Design review of a minibinder for a MarR family regulator

The target is a MarR family transcriptional regulator from Hyphomicrobiales.

Target sequence: MADEPQICSCAALRQATRHVSRLYDEALAPLGLSLNQYSILAKLSRFGPHTVQALADRLVMDRSTLGHLLRPLERAGWIKIGVSPSDKRQRVISLTPSGSQLMQEAQPLWARAEQRFQSLFGEDNVRMLQTVMKQVIEMDLTRA

Starting binder sequence: DDDAIEAAFRRFRRFNRYFGGYFNDYFDEYVERADDAADDELDRLFDRLAAEFGLENARDRNALYYFLAFFYYALLRD

Modelled complex:
């Protein structure tokens, strides 16, 4: 009621994300790979090379944050950053053979975490969650 | 002293392997504070220490980068 603090929607999303992310991070830990790193590499594996801006858009991430996350991936040798064939001022990110091999090892570990999340929360609930989160991501924050 | 840094890195690597989820969230928050000049300095330090420690394995190299970024941005800049 009025005497109890209303839960901030943004805080609730952050808390839920931290809680669930532990499941995936624990599954990926044997490879020394974070969920954020897995997500970047998975997009490159599935969709091929990206410009930095295109990858940032796909990940719903600002370009600066993505740029910092790419540095350890490049230093580890899992990605290569080169010049765009169509615009020499743009960088293109691609998966290396080493990154592809890592993904062959990582994908089953990720899948076990996903299967466990589906089992714990319920497949229908997970489907509903994904639908709602897509709607949240697509919401135009600039509309009056 | 590079020997002391290497010992600290080896302890960090062991810790991170078991507590990676917690540290990964912490690292993501720290990355938001980085600037280009600090990143270039970090890259130079990484290249020197990776060679000094003989790190050729991709996972060890990734761990070294996380260690240096954590130390550089979280502990020394605050």
């Amino acid at each position: 009621m009025a005497d109890e603090p209303q839960i901030c929607s943004c805080a609730a999303l952050r808390q839920a994300t931290r809680h669930v992310s532990r499941l995936y991070d624990e599954a990926l830990a044997p490879l020394g790979l974070s969920l954020n790193q897995y997500s970047i590499l998975a997009k490159l594996s599935r969709f091929g090379p990206h410009t930095v801006q295109a990858l940032a858009d796909r990940l719903v991430m600002d370009r600066s944050t993505l740029g910092h996350l790419l540095r350890p991936l490049e230093r580890a040798g899992w990605i290569k950053i080169g010049v765009s064939p169509s615009d020499k001022r743009q960088r293109v990110i691609s998966l290396t053979p080493s990154g592809s091999q890592l993904m062959q090892e990582a994908q089953p570990l990720w899948a076990r975490a996903e299967q466990r999340f589906q089992s714990l929360f319920g497949e229908d609930n997970v489907r509903m969650l994904q639908t709602v989160m897509k709607q949240v991501i697509e919401m135009d924050l600039t509309r009056a | 002293d590079d020997d002391a840094i290497e010992a600290a890195f080896r302890r960090f690597r062991r810790f991170n392997r078991y507590f990676g989820g917690y540290f990964n969230d912490y690292f993501d928050e720290y990355v938001e504070r980085a600037d280009d000049a600090a990143d270039d300095e970090l890259d130079r330090l990484f290249d020197r220490l990776a060679a000094e420690f003989g790190l050729e394995n991709a996972r060890d190299r990734n761990a070294l980068y996380y260690f240096l970024a954590f130390f550089y941005y979280a502990l020394l800049r605050d």

Every structure and every verdict on binding here comes from computation, and none from measurement.

Candidate 1. The starting binder, the first incumbent, receives R to V at position 17, D to Y at position 47 and Y to L at position 65. Its R17 has no stable partner, D47 forms a salt bridge with target R75, and Y65 lies against target R71, P72 and R75. Predicted affinity is far lower. The binder cannot be placed reliably, perhaps because it loses both a charge and an aromatic ring around target R75, though the edits cannot be separated.

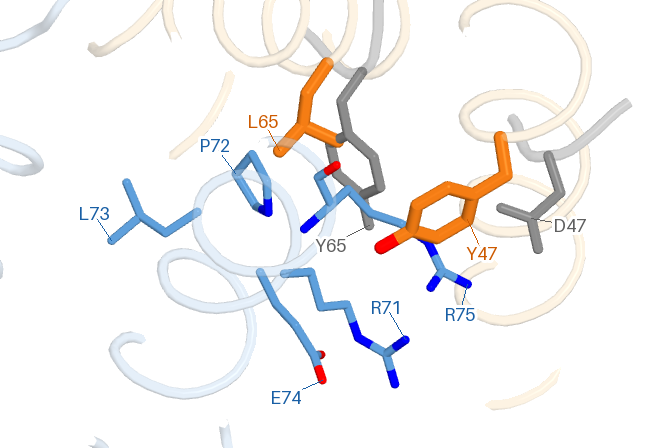
Y to L at position 65 and D to Y at position 47 are overlaid on the earlier pose near target R71, P72 and R75, with old side chains gray, new ones orange and target residues blue. These views use one predicted model apiece and draw its polar contacts as dashes; the text follows the consensus of the predictions, so the two can differ.

Candidate 2. The edit is A to Y at position 34, a binder loop residue whose backbone hydrogen-bonds to target H68. The candidate ranks about the same and is not adopted. The bond persists, and binder D28 gains contact with target L69. A backbone interaction probably depends little on the side chain.

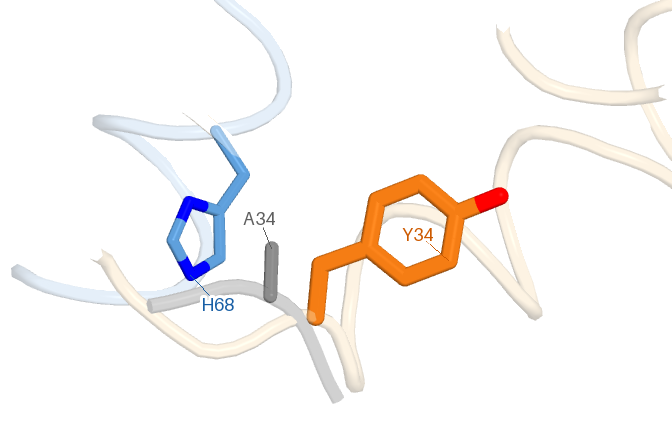
A to Y at position 34 is shown beside target H68.

Candidate 3. The edits are D to P at position 47, A to N at position 58 and R to E at position 61. Binder D47 pairs with target R75, A58 rests on target A76 and W78, and R61 hydrogen-bonds to the backbone of target R75. This set is computed to be strongly unfavorable. No dependable pose emerges; proline may distort helix 3 while removing a salt bridge, but either helix 4 edit could contribute.

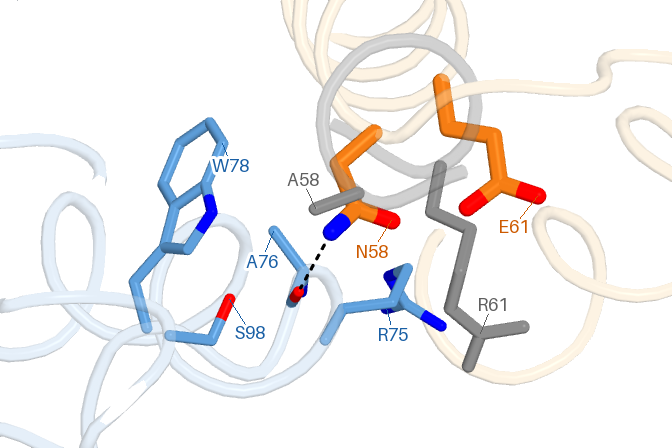
A to N at position 58 and R to E at position 61 appear with target R75, A76 and W78.

Candidate 4. A to P at position 58 alters the start of helix 4, where alanine meets target A76 and W78. Predicted affinity is higher, and this becomes the incumbent. P58 keeps the contact with target W78, binder R59 gains contact with that ring and a hydrogen bond to the backbone of target P30, and binder V31 reaches target T65. Proline often suits a helix's first turn and may help position its neighbor.

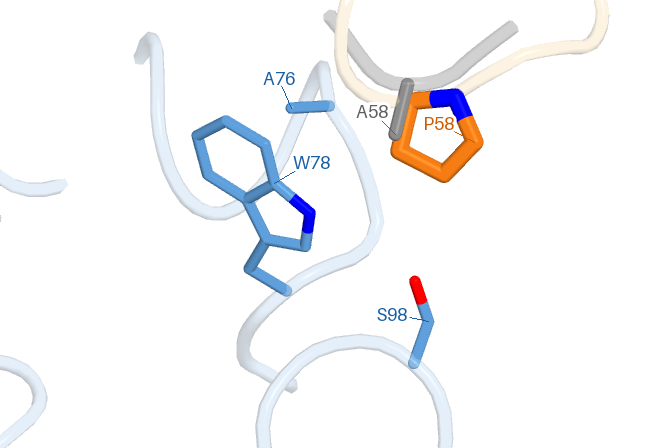
A to P at position 58 is shown with target A76, W78 and S98.

Candidate 5. D to E at position 47 comes with N to D at position 62. Binder D47 pairs with target R75, while N62 hydrogen-bonds to the target's Q37 and G32 backbone and leans on its W78. The candidate is predicted to bind far more weakly. Its placement is uncertain. Position 62 is the likelier cause, since aspartate cannot donate a hydrogen bond as asparagine does, but it is not tested alone.

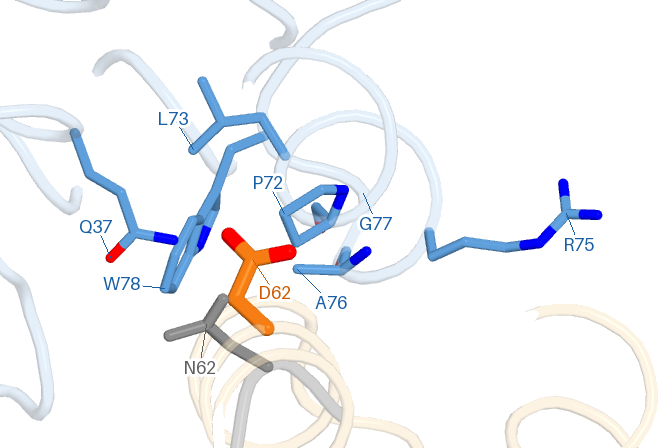
N to D at position 62 is overlaid on the earlier pose among target Q37, P72 and W78.

Candidate 6. The edits are G to H at position 21, in helix 2, and D to V at position 39, in helix 3. G21 only grazes target A29; D39 hydrogen-bonds to target H68 and forms a salt bridge with target R71. The pair is expected to enhance affinity greatly, and both edits carry forward. H21 meets target E26, V39 lies against target H68 and R71, and binder D36 now bonds to that histidine, although binder V31 leaves target T65. Added packing at either site may outweigh the lost salt bridge.

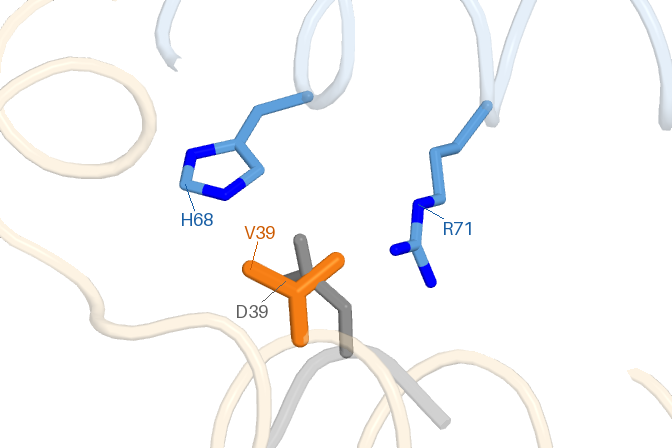
D to V at position 39 appears beside target H68 and R71.

Candidate 7. Helix 3 receives D to E at position 43 and F to L at position 46. D43 forms salt bridges with target R71 and R75, and F46 rests against the latter. The candidate ranks far worse. E43 keeps both bridges, but L46 hardly reaches target R75. Binder R59 and R61 lose their bonds to the target backbone, and binder F27 leaves target P72. Losing the aromatic face against arginine is a plausible cause, though the longer acid could also shift the fit.

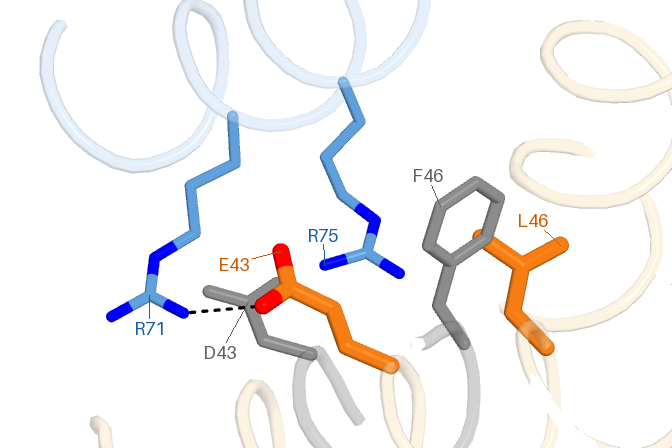
D to E at position 43 and F to L at position 46 are shown with target R71 and R75.

Candidate 8. This combines D to E at position 25, F to Y at position 27 and D to Y at position 40. Binder D25 sits near the target's like-charged D25, F27 covers target L69 and P72, and D40 pairs with target R71. Predicted affinity is lower. E25 contacts target R18 and forms a salt bridge with target R22, Y27 retains the ring's partners, and Y40 finds no lasting contact. The lost bridge at position 40, or a hydroxyl on a nonpolar patch, may outweigh the new charge pair.

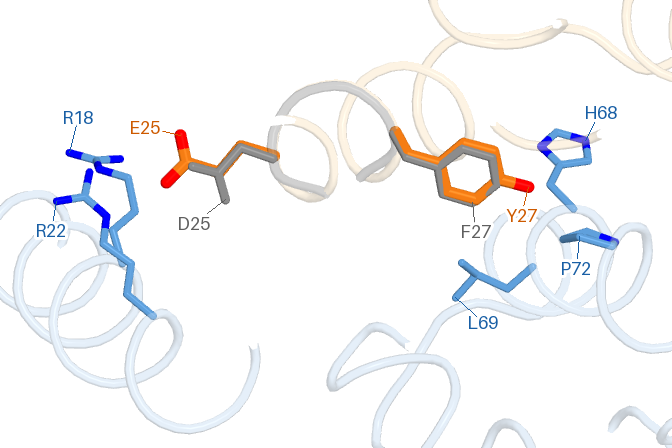
F to Y at position 27 and D to E at position 25 appear with target R18, R22, L69 and P72.

Candidate 9. Y to Q at position 66 replaces a helix 4 tyrosine that hydrogen-bonds to target S34 and lies against target Q37. Predicted affinity is essentially unchanged, so the incumbent stays. Q66 bonds to the backbone of target G32, while binder H21 and V31 reach target D25 and T65, respectively. One polar contact appears to substitute for another.

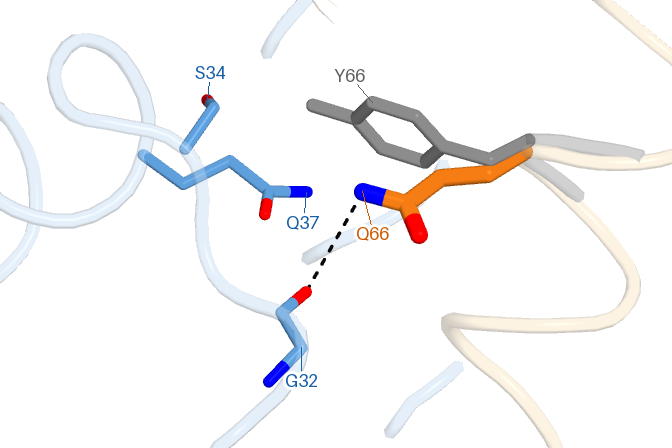
Y to Q at position 66 is shown near target G32, S34 and Q37.

Candidate 10. The edits are N to A at position 24, D to H at position 25 and R to E at position 61. Binder N24 bonds to target D25 and touches target S34, binder D25 lies near that same acid, and R61 bonds to the backbone of target R75. Together they are expected to reduce affinity sharply. With no trustworthy pose, the loss of hydrogen-bond donors at positions 24 and 61 is only a possible explanation.

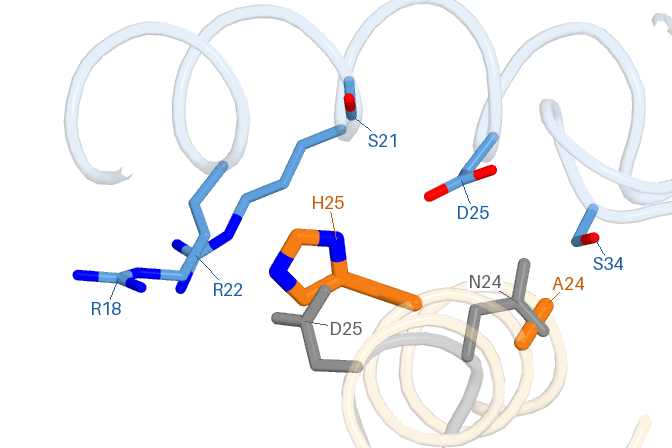
N to A at position 24 and D to H at position 25 appear with target R22, D25 and S34.

Candidate 11. The binder takes V to Y at position 31, D to Y at position 43 and R to F at position 61. V31 contacts target H68 and L69, D43 bridges target R71 and R75, and R61 bonds to the latter's backbone. The combination is computed to be highly unfavorable. No convincing complex is modelled. The rings may crowd the interface while removing polar links, and no single edit can be blamed.

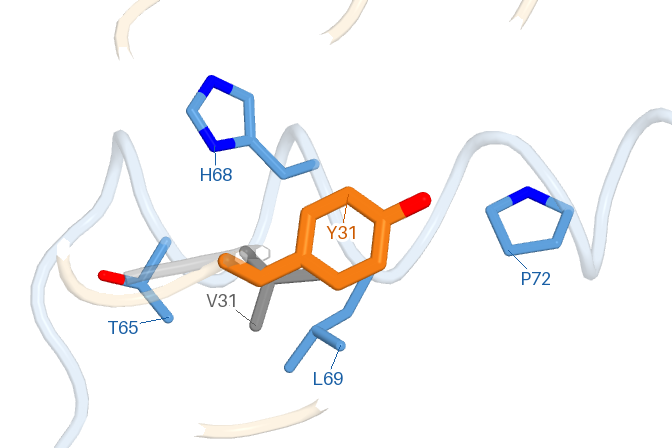
V to Y at position 31 is shown with target T65, H68, L69 and P72.

Candidate 12. R to K at position 61 changes the helix 4 residue that bonds to the backbone of target R75. It ranks level with the incumbent and is not kept. K61 rests on target A76 instead, suggesting that the hydrogen bond is dispensable when a long, positive side chain remains.

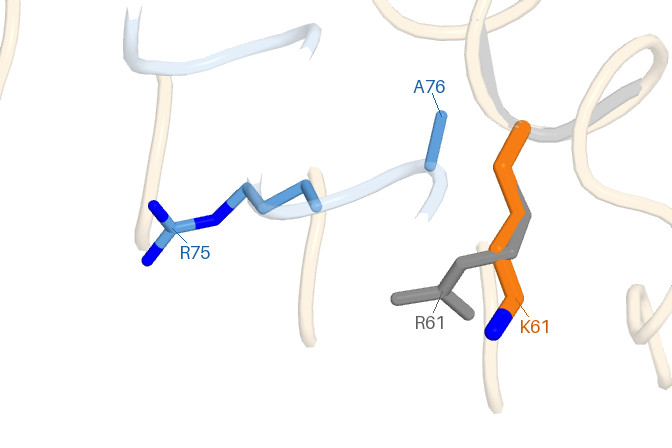
R to K at position 61 appears beside target R75 and A76.

Candidate 13. The edits are R to E at position 17, in helix 1, and N to D at position 57, in a loop. R17 just brushes target A29, and N57 has no regular partner. Predicted affinity is about the same, and the incumbent stands. E17 and D57 remain equally peripheral, which probably explains why the charge changes are tolerated.

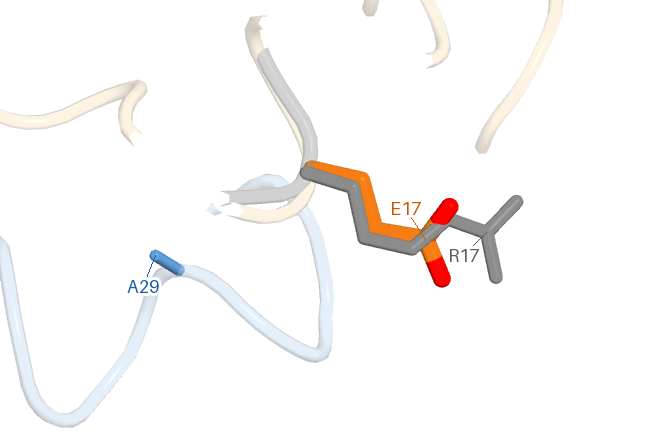
R to E at position 17 is shown near target A29.

Candidate 14. Helix 2 receives G to P at position 20 and V to A at position 31. G20 makes no consistent contact; V31 lies against target H68 and L69, with a backbone hydrogen bond to the former. The candidate is predicted to bind more tightly and becomes the incumbent. P20 settles on target E26 and A29, while A31 keeps the backbone bond and the contact with target L69. Proline may add surface and rigidity, though either edit could supply the gain.

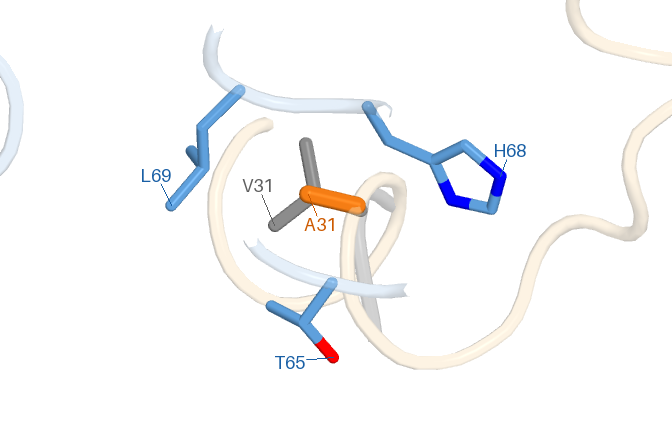
V to A at position 31 appears with target T65, H68 and L69.

Candidate 15. A to R at position 4 alters a helix 1 residue with no persistent target contact. The edit is computed to be neutral and is left behind. R4 also finds no partner, presumably because it is too far from the interface.

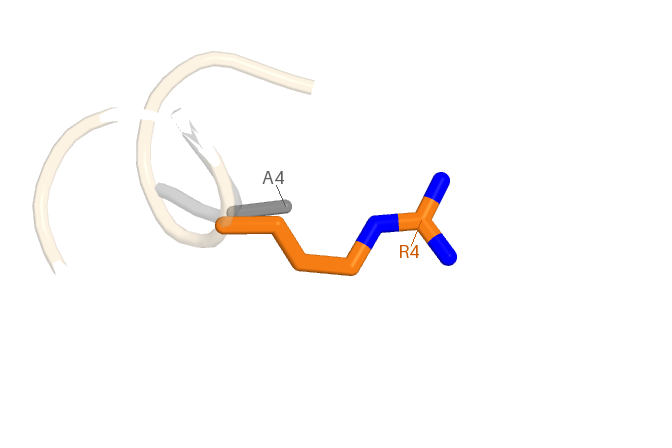
A to R at position 4 is shown, with no target residue near enough to draw.

Candidate 16. N to H at position 62 replaces the amide that bonds to the target's G32 backbone and Q37 and touches its W78. The candidate ranks worse. H62 keeps those interactions and adds packing against target Q37 and P72, but binder Y66 loses its bond to target S34. The larger ring may disturb its neighbor, so added contact need not mean a better fit.

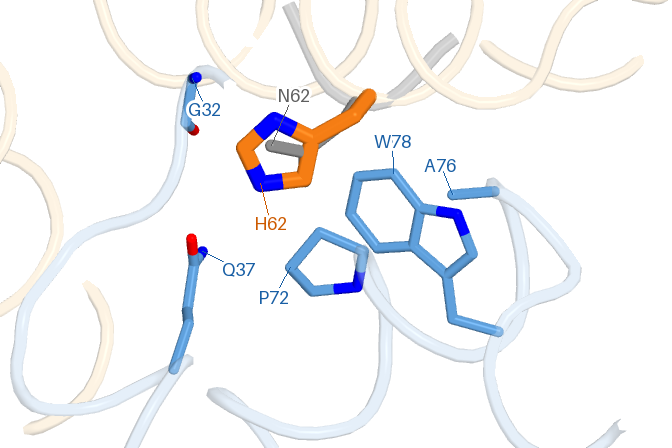
N to H at position 62 appears among target G32, Q37, P72 and W78.

Candidate 17. The edits are F to A at position 15, N to K at position 16 and Y to Q at position 66. The two helix 1 residues lack stable target contacts, while Y66 bonds to target S34 and rests on target Q37 and P72. Predicted affinity is higher, and all three edits are kept. Q66 bonds to the target's G32 backbone and Q37, K16 skims target G32, and A15 remains without a partner. Binder P20 and F27 gain contact with target D25 and Q37, respectively. Glutamine alone is neutral in candidate 9, so the gain probably involves the helix 1 edits or the altered helix 2.

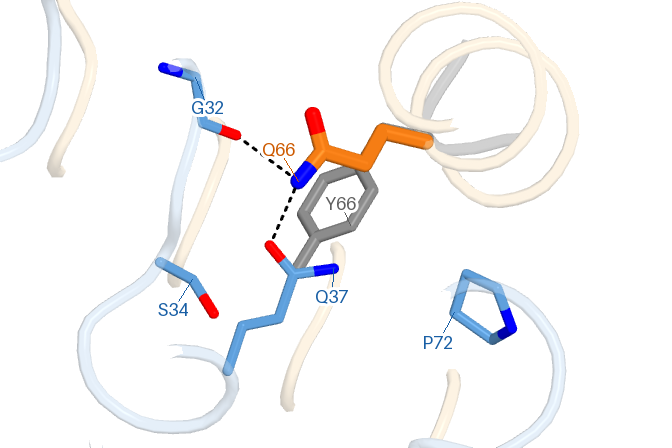
Y to Q at position 66 is shown with target G32, S34, Q37 and P72.

Candidate 17 is the best design overall. It ranks far better than the start, has a confidently predicted interface, and carries the edits of candidates 4, 6, 14 and 17.

Final binder sequence: DDDAIEAAFRRFRRAKRYFPHYFNDYFDEYAERADDAAVDELDRLFDRLAAEFGLENPRDRNALYQFLAFFYYALLRD

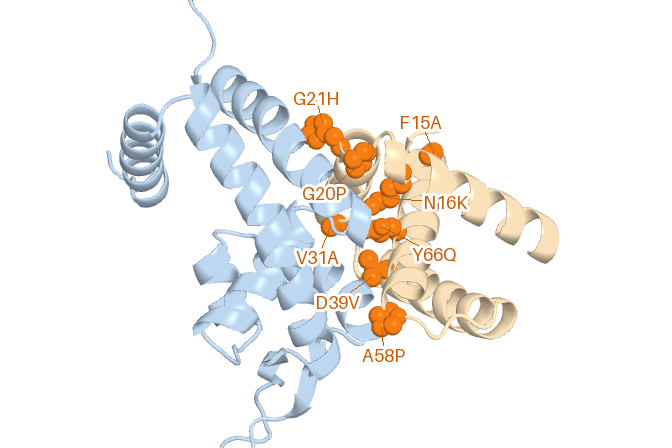
The whole final complex shows the target in pale blue and the binder in pale orange, with side chains that differ from the start as orange spheres.

The predictions favor a binder that surrounds target R71 and R75 with acids and aromatic rings: D40, D43 and D47 for salt bridges, and F46 and Y65 for packing. Every candidate that edits these ranks worse, though none isolates a single position. Binder position 39 can give up its acid for valine.

Near target W78, the predictions favor proline at binder position 58. Target G32 and Q37 suit neutral amides, with asparagine preferred to histidine at binder position 62 and glutamine accepted at 66. Binder position 61 accepts arginine or lysine. In helix 2, the favored combination puts P20, H21 and N24 around target D25, F27 on target L69 and P72, D28 against target N36, and a small side chain at position 31.

The predictions argue against combinations that put proline within helix 3, acids at binder positions 61 or 62, or bulky rings at 31, 43 and 61. The edits tried at binder positions 4, 34 and 57, and charge reversal at 17, make little predicted difference.